This site on a cupin domain-containing protein from Rhizobium leguminosarum poses a mixed chemical problem. A binder has to cover exposed aromatic and aliphatic side chains while accommodating the charged residues and polar backbone beside them. The binder here is a 124-residue nanobody. All structures and binding changes come from computational modelling, and none is measured.

Target sequence: MATALKVELASLRQGDGLTAAFEGRAHEAPVSFFEVDMKEGGSVPLHRHPYAELWIVADGEVAFTVDGESGPARIGEVVIVPAGIAHCFQNTGRGRLQMTCIHASDTFITEWL

Starting nanobody: QVQLVESGGGLVQTGDSLRLSCAASGRTDSINIMGWFRQAPGKERELVAAIFLDFPSTYYADFAKGRFTISRDNAKNMLYLRMSSLKPEDTAVYYCAAPGAGYSTLTIRSFDYWGQGTQVTVSS

Co-folded model of the target and the binder:
């Protein structure tokens, strides 16, 4: 009998950071995600993916650049990054940034720029 | 002010493994990426691998994939590069590096802090 599978987010954290990484390939799921928990001033430099990415801010503020256009994102907004589009972001708020970054792929594929 | 000091280089034979170490000191609380670069004779300095300290991601250059592993011991403030299946083409000075504030790309120009380098020589 099949039952729901559960995975603790804490078990998906790597190194000393609090951001969890989930690749759906290990679970036959067609999506992957980062559950971002990033210290004040933290950032991810410019990169792109062959698939689309969605960001949902749960707490804090993020400053993004997508296709050279910059802006903030806040609770209640979804940032949409189309496939192939260069992007980066930084926690410009006070305190930690918490957001979910959903990747339309069962594994992470990143081209750093 | 951040200070980076590499160690672990040396002369090895083709097929050997070697682990490079980098001790970081000073104002390291704002650093969220560290990396290894190398410069072979007559070539430009190139990124080998990078590790994100507050994000579970790593970068490897194509020549390093499957052979090199970057890792960090946060308690000791140490960065490592384990190199296996070494080839004569891996002969280079290896540098530990970290970017300054406000970086936006994973390129050499984003890295403000550098060690003095450690020589790796792989004999045929």
């Amino acid at each position: 009998m099949a039952t729901a599978l559960k995975v603790e987010l804490a078990s998906l954290r790597q190194g000393d950071g609090l951001t969890a990484a989930f690749e759906g390939r290990a679970h036959e799921a067609p999506v992957s995600f980062f559950e971002v928990d990033m210290k004040e001033g933290g950032s991810v430099p410019l990169h792109r993916h062959p698939y689309a990415e969605l960001w949902i801010v749960a707490d804090g503020e993020v400053a993004f650049t997508v296709d050279g256009e910059s802006g903030p994102a806040r609770i209640g907004e979804v940032v949409i990054v189309p496939a192939g589009i260069a992007h980066c972001f930084q926690n410009t708020g006070r305190g930690r940034l918490q957001m979910t970054c959903i990747h339309a792929s069962d594994t992470f594929i990143t081209e750093w720029l | 002010q951040v200070q980076l000091v590499e160690s672990g280089g040396g002369l090895v034979q083709t097929g050997d493994s070697l682990r490079l170490s980098c001790a970081a000191s000073g104002r390291t609380d704002s650093i969220n990426i560290m990396g290894w670069f190398r410069q072979a004779p007559g070539k430009e300095r190139e990124l080998v691998a990078a590790i994100f300290l507050d994000f579970p991601s790593t970068y490897y250059a194509d020549f390093a994939k499957g052979r090199f592993t970057i890792s960090r011991d946060n308690a000791k403030n140490m960065l490592y590069l384990r190199m296996s299946s070494l080839k004569p083409e891996d002969t280079a000075v290896y540098y530990c590096a970290a970017p300054g504030a406000g970086y936006s790309t994973l390129t050499i120009r984003s890295f403000d802090y550098w060690g003095q380098g450690t020589q790796v020589t792989v004999s045929s």

Numbering is sequential along each chain, with no antibody scheme. At the start, binder F55 and P56 in CDR2 cover a patch around target T19 and F34, and binder D54 forms a salt bridge with target R96. Binder F52 and L106 both rest on target P45 and W112, while binder S104 in CDR3 pairs backbone to backbone with target L46. Mutations always refer to the binder, and each variant is built on the current lead, initially this design.

## Variant 1

For I31->E/F52->Y/T105->V, the predicted call is much weaker binding. Previously, I31 grazes target K39, F52 covers target P45 and W112, and T105 leans on target L46. The variant has no reliable pose, so its contacts are unknown. Burying the new tyrosine hydroxyl could be costly, but the three mutations cannot be separated.

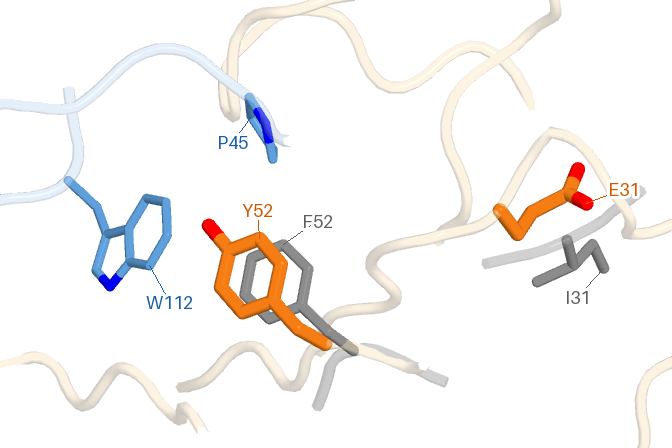
F52->Y and I31->E with target P45 and W112, showing old side chains in gray, new ones in orange and target residues in blue. The close-ups each come from a single predicted structure, whose polar contacts are dashed; only those that persist from model to model count as bonds in the text.

## Variant 2

Following I31->L/F52->P/D54->E, predicted binding is reduced. No dependable complex emerges. Proline removes the aromatic ring lying against target P45 and W112 and constrains the CDR2 backbone. That looks more disruptive than the conservative swaps near target K39 and R96, though this is only an inference.

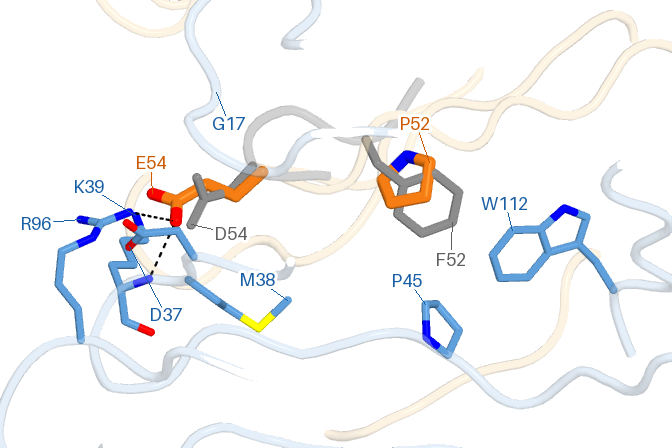
D54->E and F52->P with target K39, P45, R96 and W112.

## Variant 3

Judged against the current lead, N32->D/D54->E confers essentially no change in modelled binding. N32 only skims the target, whereas D32 hydrogen bonds to the backbone of target S43. E54 keeps the salt bridge to target R96, trades a hydrogen bond to target K39 for packing, and bonds through its backbone to target T19. These rearrangements bring no net gain, so the starting design stays.

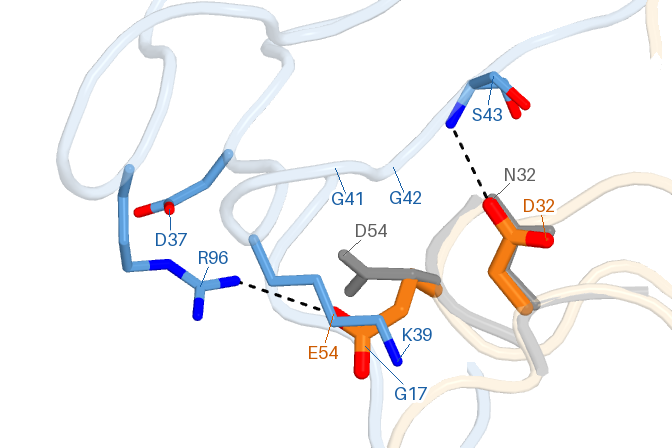
D54->E and N32->D with target K39, S43 and R96.

## Variant 4

The computed effect of I31->V/F55->M/P56->A on binding is a large reduction. In the lead, F55 sits against target T19, F34 and V44, and P56 against target Q14, T19, A21 and F34. The variant cannot be placed reliably. Losing both rings plausibly costs this loop its fit and its rigidity.

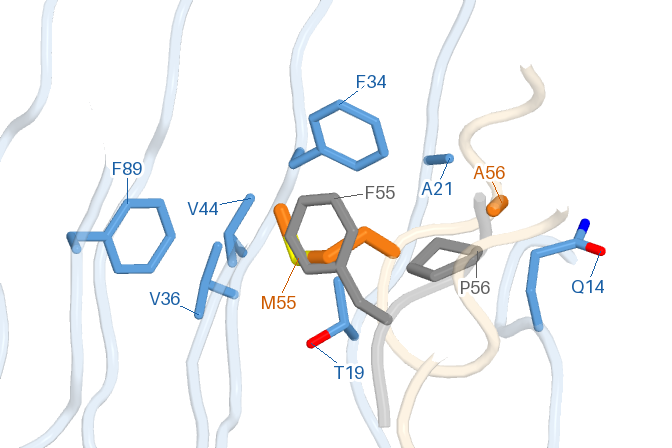
F55->M and P56->A with target Q14, T19, A21, F34 and V44.

## Variant 5

D54->H/Y103->Q is predicted to make the nanobody a looser binder. H54 lies against target M38, K39 and G42 but lacks the salt bridge to target R96. Q103 loses the tyrosine's hydrogen bond to target S43 and its packing on target P45. New contacts from binder N32 to target S43 and binder F55 to target M38 apparently fail to compensate.

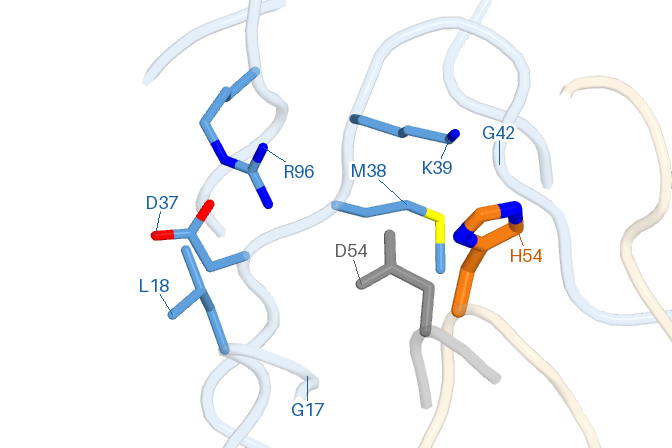
D54->H with target M38, K39, G42 and R96.

## Variant 6

There is reason to expect that N32->D/Y59->I/S104->T makes binding stronger. D32 again hydrogen bonds to the backbone of target S43, a natural job for a carboxylate. I59 still touches target W112, and T104 keeps the backbone pairing with target L46, although binder I33 loses contact with target P45.

The two beta-branched residues may steady the local backbone, but no mutation is isolated, and N32->D was also part of neutral variant 3. All three carry forward into the new lead.

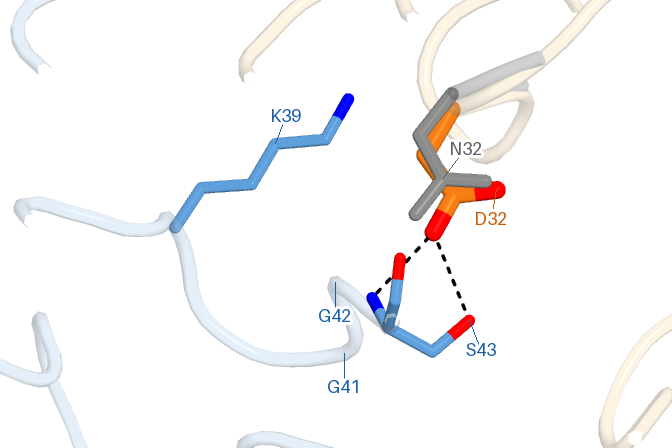
N32->D with target G41, G42 and S43.

## Variant 7

The prediction for D32->E/F52->W/D54->I is sharply reduced binding. The set lengthens the side chain that bonds to target S43, enlarges the ring on target P45 and W112, and removes the charge of D54, which in this lead only brushes the target. Without a trustworthy pose, the cause remains open.

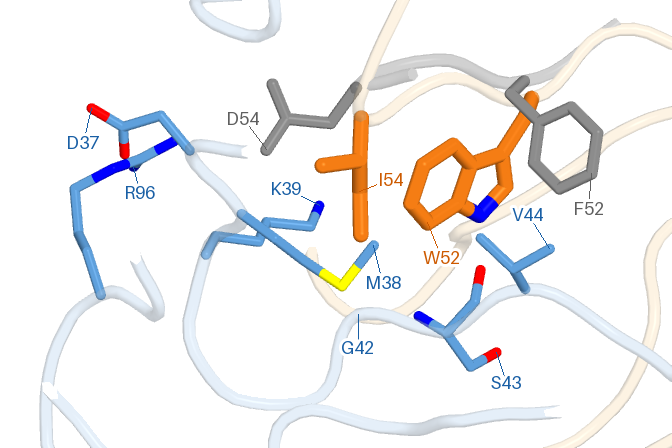
F52->W and D54->I, laid onto the earlier design's pose, with target K39, S43 and R96.

## Variant 8

Following F55->L/I59->Y/T104->S, computed binding drops. L55 still meets target T19 and F34 but no longer reaches V44. Of the two reversions, Y59 stays on target W112, while S104 loses the backbone bond to target L46. Binder N74 also loses its hydrogen bond to target D16. Several small losses probably add up.

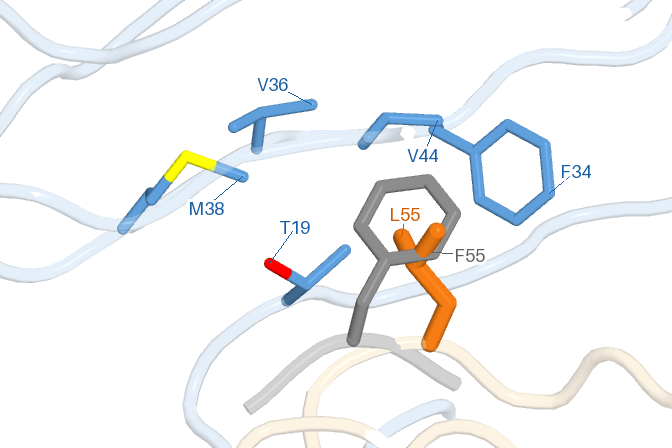
F55->L with target T19, F34 and V44.

## Variant 9

Against the current lead, P56->H/T105->L confers greatly diminished predicted binding. The compact P56 fits against target T19, F34 and their neighbours, and T105 against target L46. Both replacements are bulkier, so crowding is a reasonable guess, but the pose is too uncertain to confirm it.

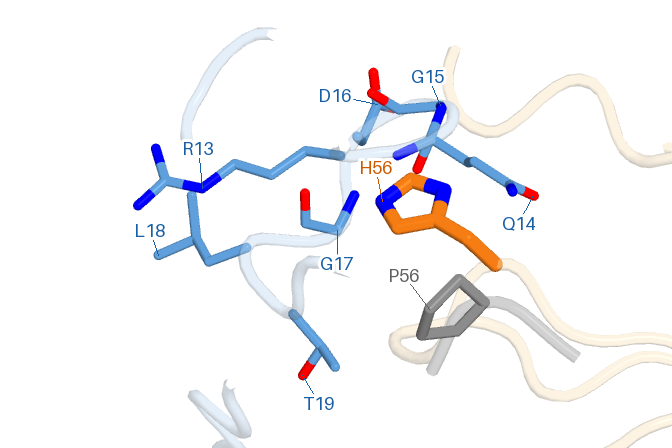
P56->H, laid onto the earlier design's pose, with target Q14, G15, D16 and T19.

## Variant 10

The modelled effect of F52->K/T105->V/L106->R is a steep fall in binding. F52 and L106 normally share the nonpolar surface of target P45 and W112, and the variant finds no convincing pose. Two positive charges would probably pay heavily to shed water there. T105->V, beside target L46, may also contribute.

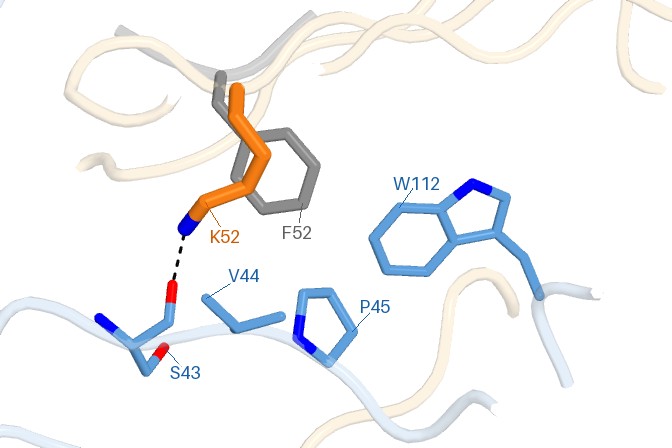
F52->K with target S43, V44, P45 and W112.

## Variant 11

P56->W/Y103->F is expected to give a looser binder. W56 contacts target Q14 and G15, giving up the proline's hold on target T19, A21 and F34, which suggests the indole is too large for that spot. F103 stays on target P45 as the tyrosine did, but binder T105 slips off target L46.

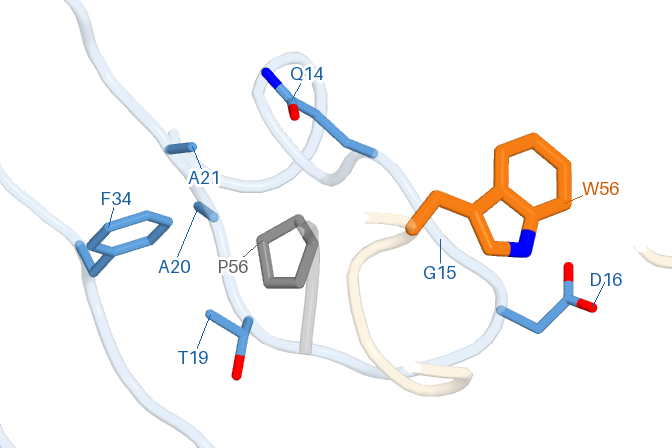
P56->W with target Q14, G15, T19, A21 and F34.

## Variant 12

There is reason to expect that F55->K/S57->E makes binding far weaker. Lysine puts a charge where phenylalanine covered target T19, F34 and V44, and glutamate replaces a serine that only grazes target W112. No reliable pose results. The lost hydrophobic packing is the likelier cause, although neither mutation is tested alone.

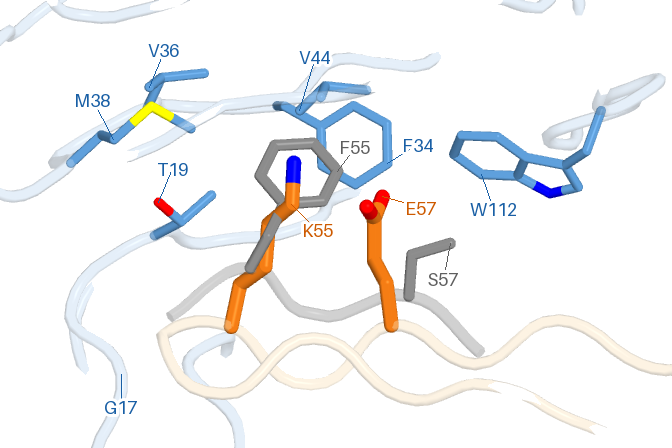
F55->K and S57->E, laid onto the earlier design's pose, with target T19, F34, V44 and W112.

## Variant 13

For F55->S/T107->W, the predicted call is a large loss of binding. Serine is too small and polar to replace the ring on target F34 and V44, while tryptophan adds bulk where T107 just reaches target L113. Either could matter, and there is no dependable complex to distinguish them.

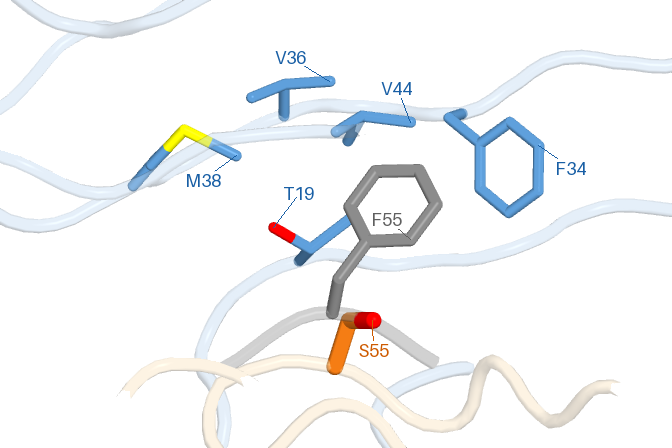
F55->S, laid onto the earlier design's pose, with target T19, F34 and V44.

## Variant 14

Following S57->E/I59->Y/Y103->P, predicted binding is about the same. E57 now lies against target W112, which Y59 also touches, as I59 did. P103 exchanges packing on target P45 for a backbone hydrogen bond to target S43, and binder I33 regains contact with that target proline. The lead is unchanged, but tolerance of E57 here points toward F55->K as the problem in variant 12.

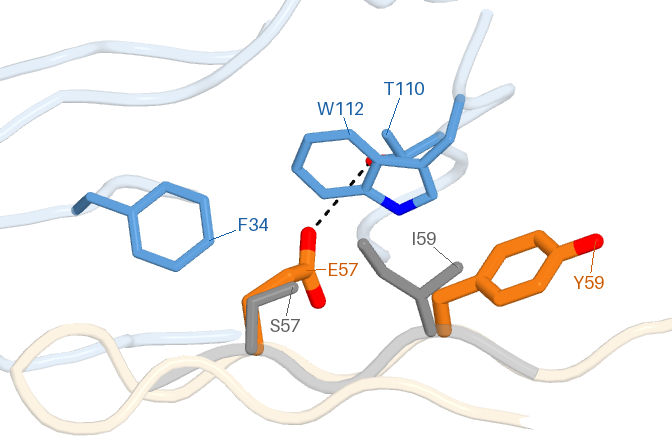
S57->E and I59->Y with target F34, T110 and W112.

## Variant 15

Judged against the current lead, D54->E/T107->S confers improved modelled binding. Where D54 had only glancing contacts, E54 rests on target G17 and K39 and restores the salt bridge to target R96, plausibly thanks to its extra methylene. S107 makes no steady contact. Binder Y103 also gains packing and hydrogen bonds with target S43.

Both mutations carry forward. D54->E may have offered less in variant 3 because the starting design already had that salt bridge.

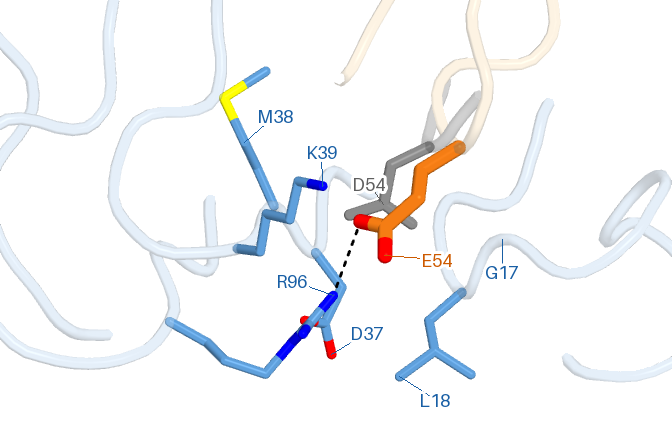
D54->E with target G17, K39 and R96.

## Variant 16

The predicted effect of F52->W/S110->E on binding is an improvement. W52 keeps the packing on target P45 and W112 and adds a hydrogen bond to the backbone of target S43. An indole has an NH donor, which phenylalanine lacks.

Binder position 110 has no steady contact before or after, so W52 is the likelier contributor, and both are kept. F52->W also appeared in variant 7, suggesting that its companions or background caused that loss.

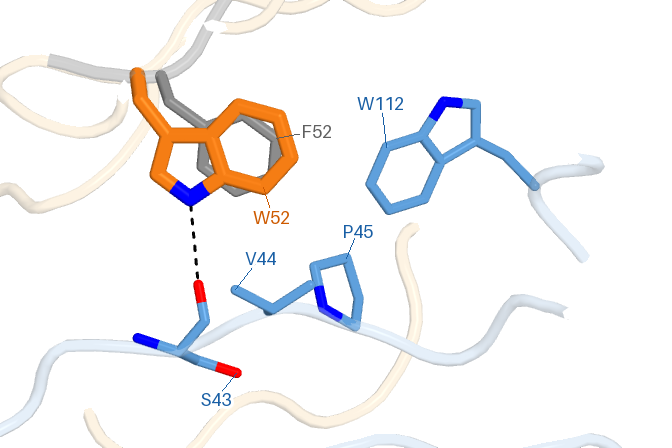
F52->W with target S43, V44, P45 and W112.

## Variant 17

D32->F/I59->R is predicted to make a much looser binder. D32 nestles against target G42 and bonds to the backbone of target S43, a bond a phenyl ring cannot make. Arginine brings a charge to where I59 meets target W112. With no reliable pose, the blame cannot be divided, and the lead stands.

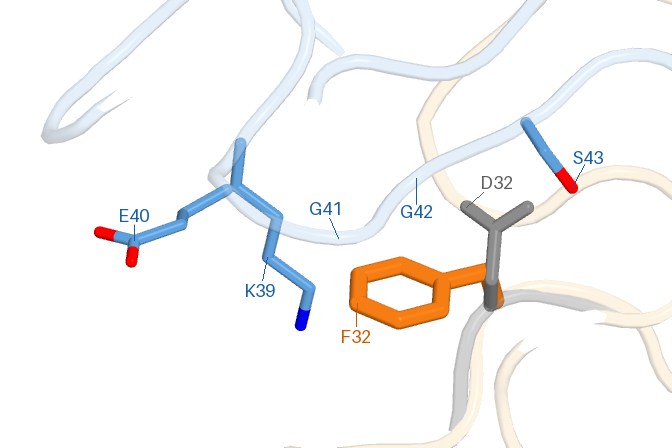
D32->F with target G41, G42 and S43.

## The resulting design

The best design overall is variant 16, carrying N32->D/F52->W/D54->E/Y59->I/S104->T/T107->S/S110->E. It is predicted to bind far better than the start, with a confidently modelled interface.

Final sequence: QVQLVESGGGLVQTGDSLRLSCAASGRTDSIDIMGWFRQAPGKERELVAAIWLEFPSTIYADFAKGRFTISRDNAKNMLYLRMSSLKPEDTAVYYCAAPGAGYTTLSIREFDYWGQGTQVTVSS

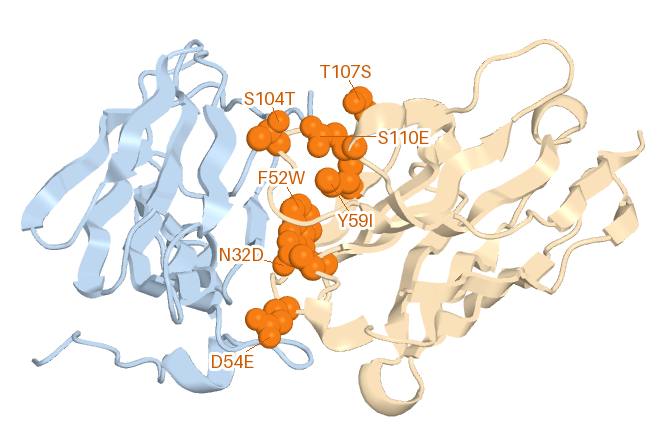
The whole final complex, with the target pale blue, the binder pale orange and side chains that differ from the start as orange spheres.

## What this target wants

The predictions favor hydrophobic cover on two patches. Around target T19, F34 and V44, that means phenylalanine at binder 55 and compact proline at 56, since every variant altering either fares worse. On target P45 and W112, it means an aromatic at binder 52, preferably tryptophan with its extra hydrogen bond, supported by binder I59 and L106.

Around those patches, the predictions favor acids of the right reach: aspartate at binder 32 for the backbone of target S43, and glutamate at binder 54 for target R96. Binder Y103 and T104 add backbone hydrogen bonds to target S43 and L46 respectively, with binder T105 packing alongside.

They argue against charge on the hydrophobic positions 52, 55 and 106, extra bulk at 32 or 56, and loss of the acid at 54. Because the mutations all come in groups, these single-position preferences remain inferences.